# Reshaping a nanobody against a bacteriocin immunity protein

The surface this nanobody covers is mostly helical. Exposed phenylalanines form a greasy patch, bordered by polar and charged side chains and a stretch of loop. It belongs to a bacteriocin immunity protein from Lacticaseibacillus, and the sequence shown may be just one domain.

Target sequence: MAVDEKQALIAKMLKLQHLFEPQTDEISQEVVVKIKQVVDRLAKKRIQGANIEPEVHPVSIFIRDRMLDHHYQITAEQRDALFDMEEAAQEIAKKFFISFPGISGPL

Starting nanobody: QVQLVESGGGLVQAGGSLRLSCAASGSTSSINVMGWYRQAPGKERELVAAIILASGLTYYADSVKGRFTISRDNAKNTVYLQMNSLKPEDTAVYYCAARLRDTDAVYWGQGTQVTVSS

Predicted structure:
């Protein structure tokens, strides 16, 4: 059976969370907190379709801004998991764009 | 309760550029996606580009990737379509569309003609 795309995204987010959990510095712990909060929100039934990627996006921005501005370094495993999460969220959103309404013309 | 007003269409030579604008007014706070469709004579309407307003995530049809750029100005409730390296195949009426978050309702603009001559 096909895996629910939202559940597959949550699994990728939990993998990313687990890769940061052993790191005790303040930035890594905030990454863990942000991921936990988003996973909880994604479990809500009302978060679907085009609303999913905007919930995930702030996690990506937090990590990437710290890499740029604070010399925050992440492992290759963390980077790959970050990309996997971002790609999964974007693919859900892109499928929603493709099914964007089927009205054949103006009015 | 959303009105969309397009502008920026016109006649341009192949290889040229145009920038389309779509200004939204009315109950705009519930819009979550805005985008551009086009329809050429004798063809089905196709999605060209779209943007999620909250995140800025964009989508492009394969036929326009690398040539067209959708962008937003959330303060003005406006989205833009920068069209570069235009080809005769891009000739169509371009329609702005806005999708509402809670109702999945879609509002359409009146359309603006883009004509690319050889």
């Amino acid at each position: 059976m096909a895996v629910d795309e939202k559940q597959a995204l949550i699994a990728k987010m939990l993998k990313l969370q687990h890769l940061f959990e052993p790191q005790t510095d303040e930035i890594s712990q905030e990454v863990v907190v942000k991921i936990k909060q988003v996973v909880d929100r994604l479990a809500k039934k009302r978060i679907q379709g085009a609303n999913i990627e905007p919930e995930v996006h702030p996690v990506s921005i937090f990590i990437r801004d710290r890499m740029l501005d604070h010399h925050y370094q992440i492992t290759a495993e963390q980077r790959d998991a970050l990309f996997d999460m971002e790609e999964a969220a974007q693919e859900i959103a892109k499928k929603f764009f493709i099914s964007f309404p089927g009205i054949s013309g103006p009015l | 309760q959303v009105q969309l007003v397009e502008s920026g269409g016109g006649l341009v030579q192949a290889g040229g550029s145009l920038r389309l604008s779509c200004a939204a007014s009315g109950s705009t706070s519930s819009i979550n996606v805005m985008g551009w469709y086009r329809q050429a004579p004798g063809k089905e309407r196709e999605l060209v580009a779209a943007i999620i307003l909250a995140s800025g995530l964009t989508y492009y049809a394969d036929s326009v990737k690398g040539r067209f750029t959708i962008s937003r100005d959330n303060a003005k409730n406006t989205v833009y379509l920068q069209m570069n390296s235009l080809k005769p195949e891009d000739t169509a009426v371009y329609y702005c569309a806005a999708r509402l978050r809670d109702t999945d309702a879609v509002y359409w603009g009146q359309g603006t003609q883009v004509t690319v001559s050889s």

All structures here are computed, and every verdict on binding is a prediction drawn from a modeled interface, with nothing measured.

Numbering runs sequentially along each chain, without an antibody scheme. Residues of the target are marked "target"; all others are the nanobody's. Each mutant is built on and compared with the baseline, the best design up to that point.

## A54V and Y59D

Problem: What happens when CDR2 takes both A54V and Y59D?

Solution: The pair is predicted to be strongly deleterious, so the baseline stays. A54 rests against target P54, while Y59 lies across target K94, F97 and I98. Aspartate trades that broad ring for a short, charged group, which may cost hydrophobic contact. The mutant has no reliable modeled pose, however, and neither substitution can be singled out.

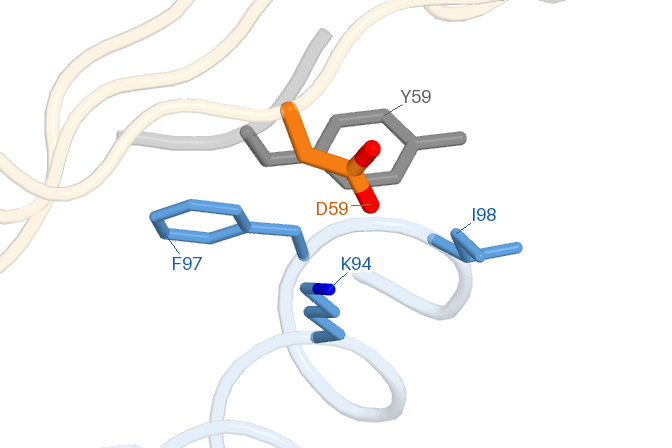
Y59D beside target K94, F97 and I98, with the old side chain in gray, the new one in orange and target residues in blue. Dashes in these pictures mark polar contacts in a single prediction; the text counts only contacts that most of the models share.

## A54V and L57F

Problem: How does A54V fare with a different CDR2 partner, L57F?

Solution: This combination is expected to hurt, and it is set aside. In the baseline, A54 meets target P54 and L57 sits against target E53 and Q90. Both substitutions add bulk to one loop, but the model cannot place the mutant with confidence, so crowding is only a guess.

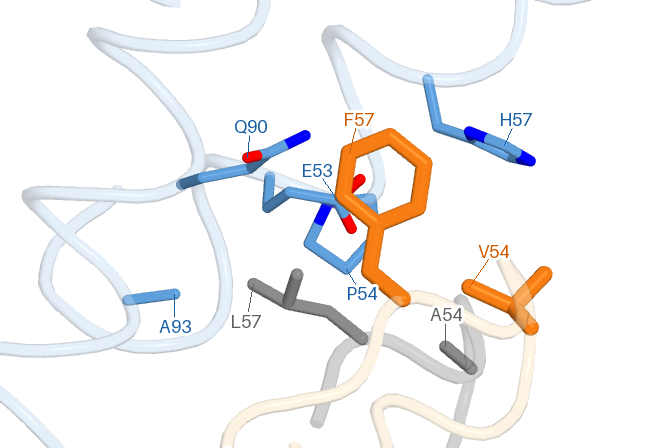
L57F and A54V with target E53, P54, H57, Q90 and A93.

## Y59D and R99L

Problem: What does Y59D do alongside R99L in CDR3?

Solution: Together they are predicted to improve binding, and both enter the baseline. R99 lies on target F96 and F100, whereas L99 keeps target F96 and turns to target A50 and N51. D59 retains target K94 and F97 but gives up target I98.

Elsewhere, Y37 gains a hydrogen bond to the backbone of target F97, the L100 backbone gains one to target N51, and I52 reaches target E53, although A54 leaves target P54. A compact, uncharged leucine may let CDR3 settle closer, but the credit belongs to the pair.

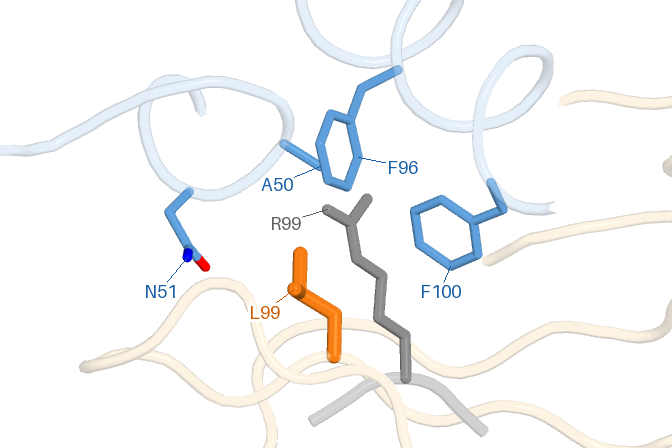
R99L among target A50, N51, F96 and F100.

## I52Q and L99A

Problem: What follows from I52Q in CDR2 with L99A in CDR3?

Solution: Binding is predicted to diminish sharply, and neither is kept. I52 fits against target E53, P54 and F97, and L99 against target A50, N51 and F96. Making one polar and shortening the other plausibly weakens both hydrophobic contacts, though no dependable pose emerges to show it.

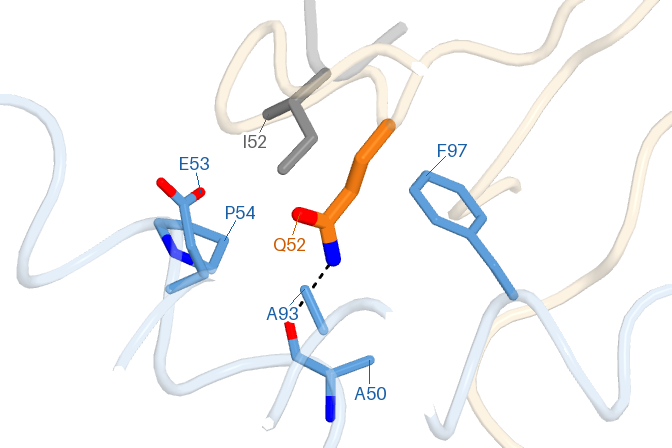
I52Q near target A50, E53, P54, A93 and F97.

## L57Y and L99P

Problem: How does the interface respond to L57Y in CDR2 and L99P in CDR3?

Solution: The mutant is expected to hurt badly, leaving the baseline unchanged. Tyrosine puts a larger, hydroxyl-tipped ring where L57 meets target E53 and Q90. Proline restricts the backbone and lacks the reach of L99 toward target A50, N51 and F96. With the pose uncertain, either could be responsible.

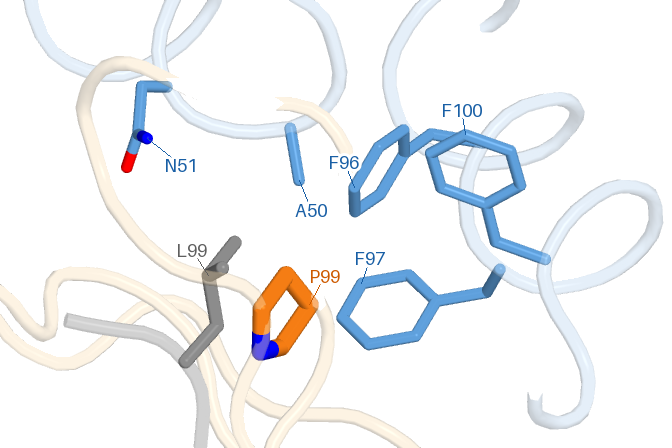
L99P with target A50, N51, F96, F97 and F100.

## N32Y and D59W

Problem: What is the effect of two aromatics, N32Y in CDR1 and D59W in CDR2?

Solution: They are predicted to impair binding severely and are dropped. N32 hydrogen-bonds to target N51, a short link that tyrosine is unlikely to reproduce. Tryptophan also needs far more room than D59 beside target K94 and F97. These remain inferences, since the mutant finds no convincing pose.

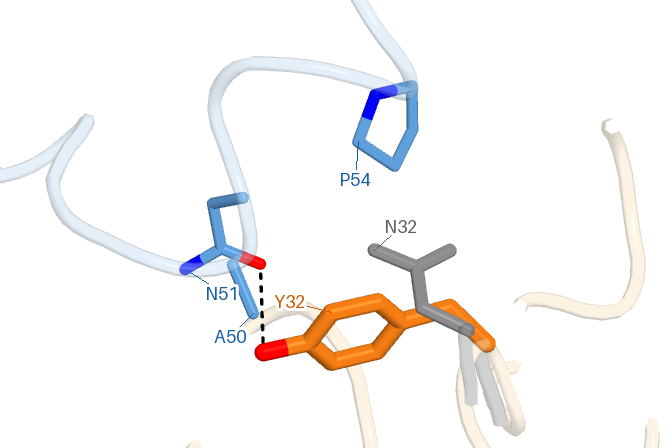
N32Y next to target A50, N51 and P54.

## I52H

Problem: What does I52H do on its own in CDR2?

Solution: This single substitution is predicted to be highly deleterious, so isoleucine stays. Its branched hydrocarbon sits among target E53, P54 and F97, and a flat, polar histidine probably fills that space poorly. No trustworthy pose results, as with the mutant containing I52Q, but this time position 52 alone accounts for the loss.

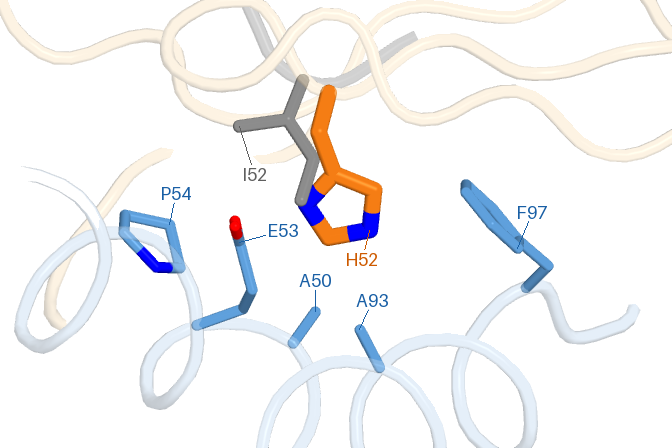
I52H with target A50, E53, P54, A93 and F97.

## N32L and S55G

Problem: How do N32L in CDR1 and S55G in CDR2 affect binding?

Solution: The two are expected to hurt and are not carried forward. L32 touches target A50 and N51, but loses the hydrogen bond from N32 to target N51. S55 hydrogen-bonds to target E53 and leans on target H57, while glycine only grazes the latter.

The L100 backbone also loses its bond to target N51, I52 leaves target E53, and L99 leaves target A50. The small polar groups may help hold neighboring residues in place.

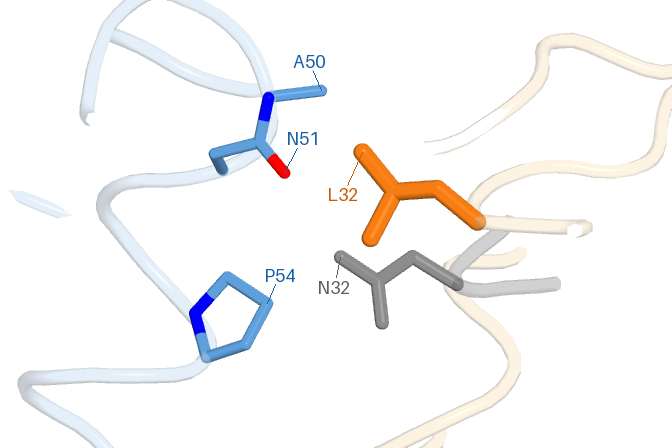
N32L beside target A50, N51 and P54.

## L57F and D59S

Problem: What comes of pairing L57F with D59S in CDR2?

Solution: This pair is predicted to boost binding and joins the baseline. F57 keeps leucine's contact with target Q90 but not target E53. S59 stays on target F97 and lets go of target K94.

The shorter contact list does not explain the gain. Perhaps a small, neutral serine suits target F97 better than a charge does, or leaves room for the new ring. L57F also appears in an earlier losing pair, so context seems to matter.

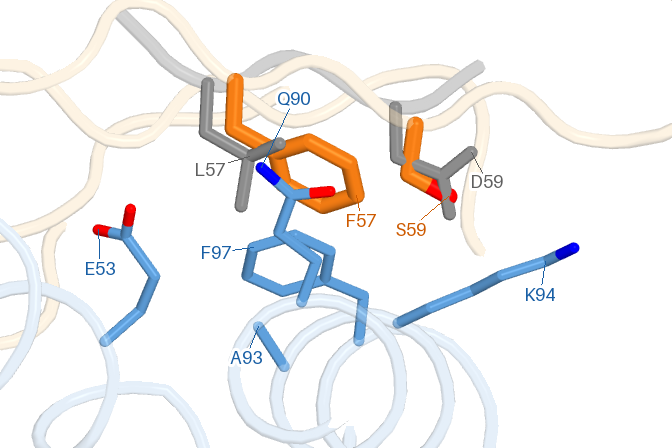
L57F and D59S with target E53, Q90, A93, K94 and F97.

## N32F and F57L

Problem: What if CDR1 takes N32F while CDR2 reverts with F57L?

Solution: A steep drop in binding is predicted, and the baseline holds. N32 now touches target P54 as well as bonding to target N51, and phenylalanine cannot supply that hydrogen bond. F57L also removes the ring next to target Q90. No pose is secure enough to separate the effects.

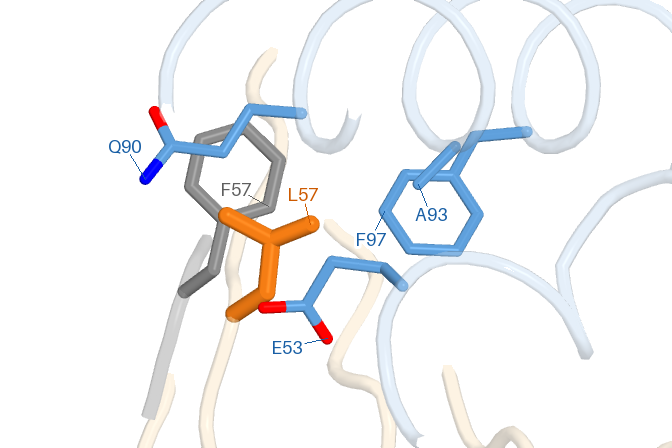
F57L near target E53, Q90, A93 and F97.

## F57L and L99R

Problem: What happens when F57L and L99R restore two starting residues?

Solution: The double reversion is predicted to be strongly deleterious and is discarded. L57 regains target E53 while keeping target Q90. R99 returns to target F96 and F100, abandoning target A50 and N51.

Backbone hydrogen bonds from L100 and T103 to target N51 disappear, and N32 parts from target P54. This suggests that leucine at 99 helps seat CDR3 against target N51, although F57L may contribute to the loss.

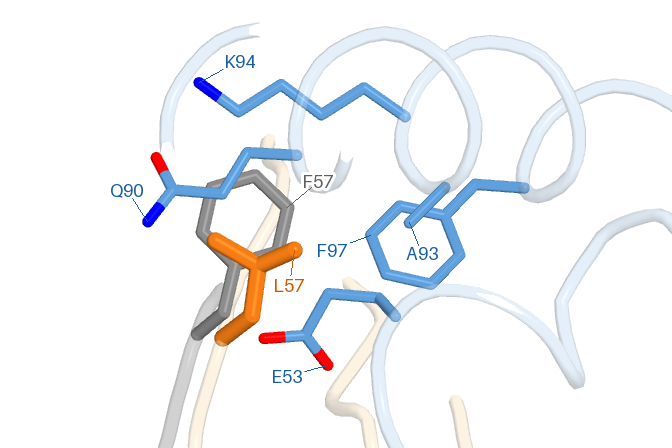
F57L with target E53, Q90, A93, K94 and F97.

## A50R and F57P

Problem: How does CDR2 respond to A50R and F57P?

Solution: Binding is predicted to suffer greatly, so both are left behind. The nanobody's A50 sits directly on target F97, where a long, charged arginine may not fit. Proline removes the ring that meets target Q90 and could distort the loop. The mutant's own pose is unresolved.

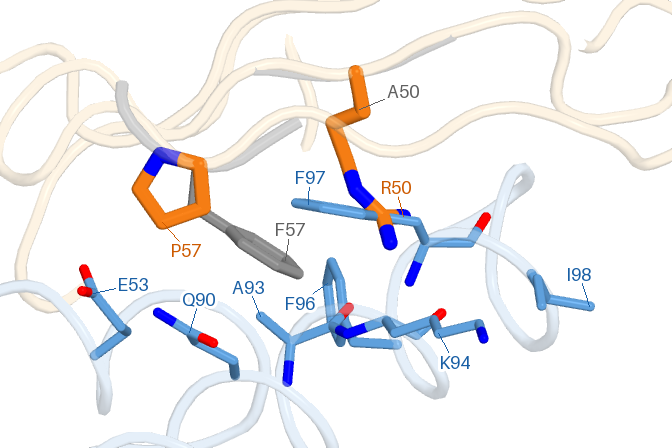
A50R and F57P, overlaid on the earlier design's pose, with target E53, Q90, A93, K94, F96, F97 and I98.

## A54V

Problem: What does A54V do alone in the current CDR2?

Solution: It is predicted to be beneficial, and valine joins the baseline. A54 only brushes target H57, whereas V54 rests against target P54. The extra methyl groups probably bridge a small gap to that nonpolar ring. Both earlier mutants containing A54V fare poorly, which shows how a pair in another background can mislead about one substitution.

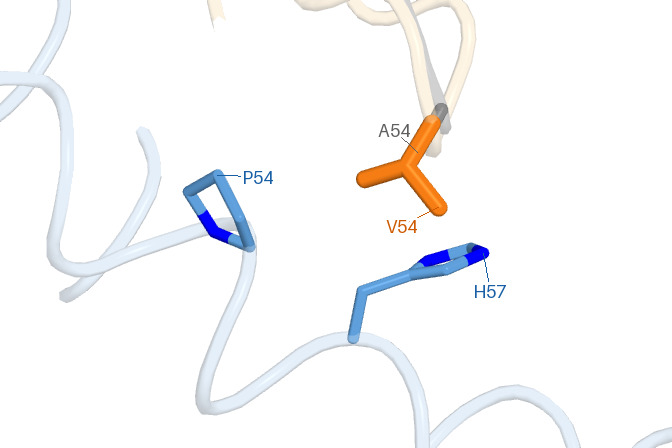
A54V beside target P54 and H57.

## R101Q

Problem: What changes with R101Q in CDR3?

Solution: The substitution is predicted to be neutral, and the baseline keeps arginine. R101 hydrogen-bonds to target N51 through its backbone, while Q101 makes only glancing contact there. Neither that bond nor the positive charge appears essential, perhaps because neighboring residues also hold target N51.

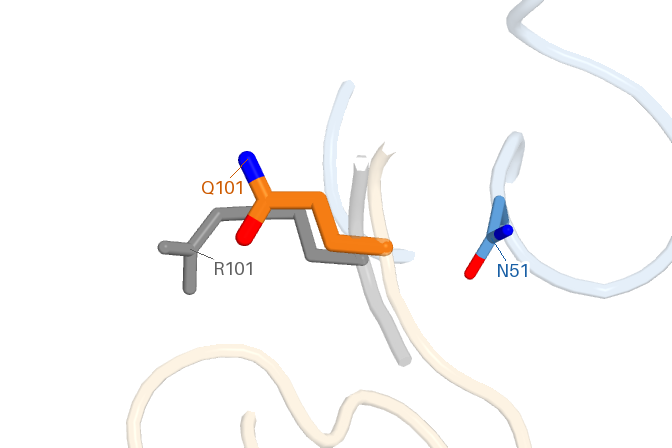
R101Q next to target N51.

## N32T and F57N

Problem: How do two polar substitutions, N32T in CDR1 and F57N in CDR2, fare?

Solution: They are expected to hurt considerably, and neither stays. Threonine is shorter than N32 and may fall short of target N51. Asparagine offers much less surface than F57, which now lies along target Q90 and K94. Without a reliable pose, both explanations are tentative.

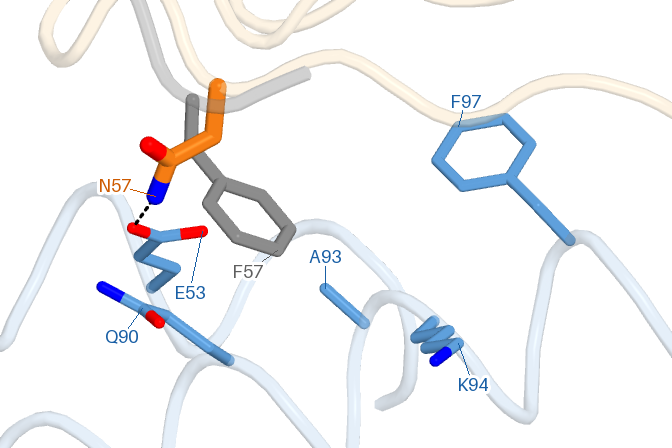
F57N among target E53, Q90, A93, K94 and F97.

## L99M and R101L

Problem: What results from L99M and R101L, both in CDR3?

Solution: A large loss of binding is predicted, so the baseline stands. Like arginine before it, M99 lies on target F96 and F100 and misses target A50 and N51. Positions 100 and 101 lose their backbone bonds to target N51, N32 leaves target P54, and W108 leaves target F100.

F57 picks up target A93 and F97, evidently too little to compensate. Leucine's branched shape may matter beyond its greasiness, though R101L clouds the comparison.

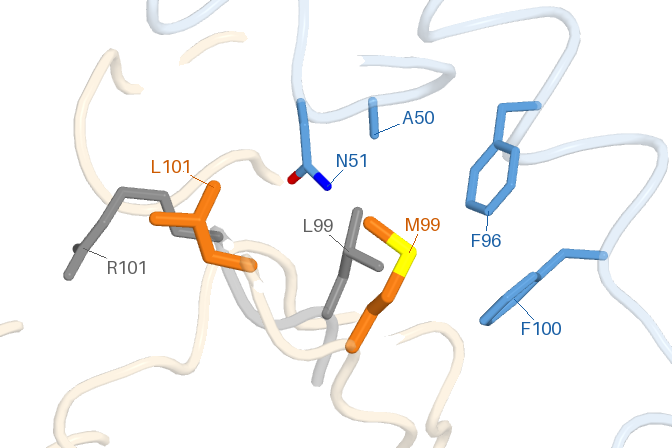
L99M and R101L with target A50, N51, F96 and F100.

## V54P and Y107P

Problem: What do two prolines do, V54P in CDR2 and Y107P in CDR3?

Solution: The pair is expected to help, and both are adopted. The nanobody's P54 keeps valine's contact with target P54. P107 has no lasting target contact, whereas Y107 touches target L107, and framework Y37 gains contact with target F100. Proline may steady the loops in favorable shapes, but the contacts do not reveal which substitution is responsible.

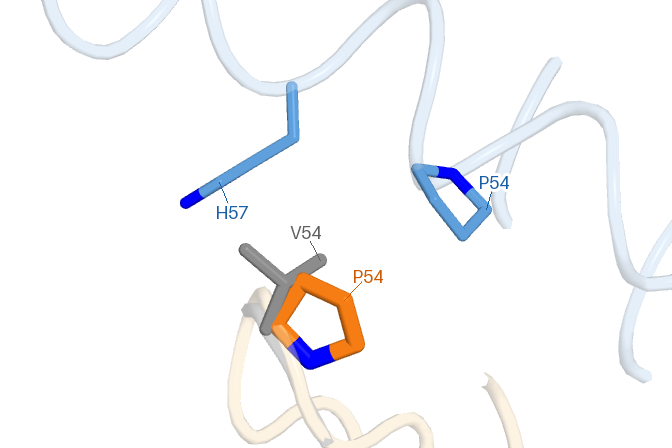
V54P beside target P54 and H57.

## S59D and L99W

Problem: What is the effect of S59D in CDR2 with L99W in CDR3?

Solution: The mutant is predicted to impair binding greatly and is not kept. D59 adds target K94 to its contact with target F97, and F57 also reaches target F97. W99 holds target N51 and F96 but swaps target A50 for target F100.

Meanwhile, D104 loses its hydrogen bond to target Q48, and N32 leaves target P54. The bulky indole may displace CDR3, though the returning aspartate could share the blame.

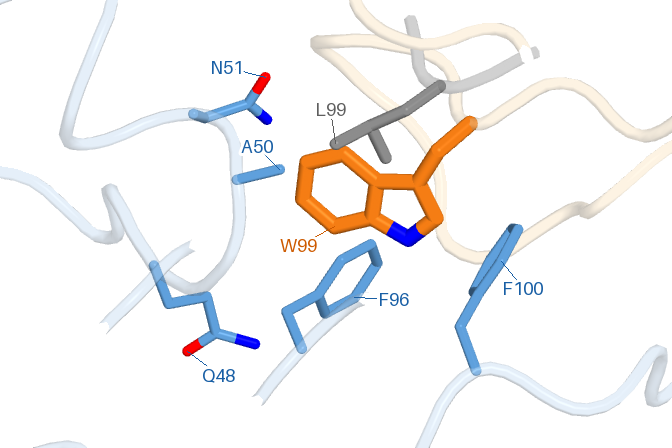
L99W with target Q48, A50, N51, F96 and F100.

## The resulting design

The best design overall carries A54P, L57F, Y59S, R99L and Y107P. It is predicted to bind far better than the starting nanobody, and its interface is modeled with confidence.

Final nanobody: QVQLVESGGGLVQAGGSLRLSCAASGSTSSINVMGWYRQAPGKERELVAAIILPSGFTSYADSVKGRFTISRDNAKNTVYLQMNSLKPEDTAVYYCAALLRDTDAVPWGQGTQVTVSS

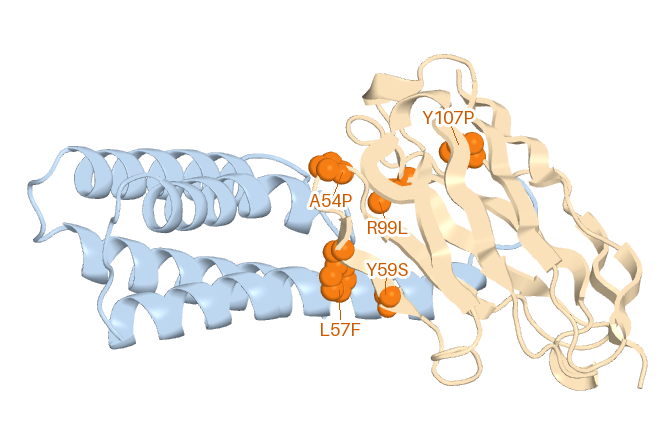
The whole final complex, with the target in pale blue, the nanobody in pale orange and side chains that differ from the start as orange spheres.

## What this target wants

The predictions favor a close, mostly nonpolar fit around target F97, supplied by V33, L47, A50 and I52, with a small serine at 59. Y37 bonds to the backbone of target F97 and joins V106 and W108 in covering target F100. In CDR2, the preferred designs have a compact valine or proline against target P54 and phenylalanine at 57 along target Q90 and K94.

At the polar edge, the models favor N32 bonding to target N51, S55 to target E53, and D104 to target Q48 and N51. Leucine at 99 fits against target A50, N51 and F96, apparently helping the CDR3 backbone reach target N51. Position 101 tolerates glutamine.

The clearest thing to avoid is histidine in place of I52. The predictions also disfavor mutants that replace N32, S55, F57 or L99, or put arginine at 50, although all those warnings come from paired substitutions.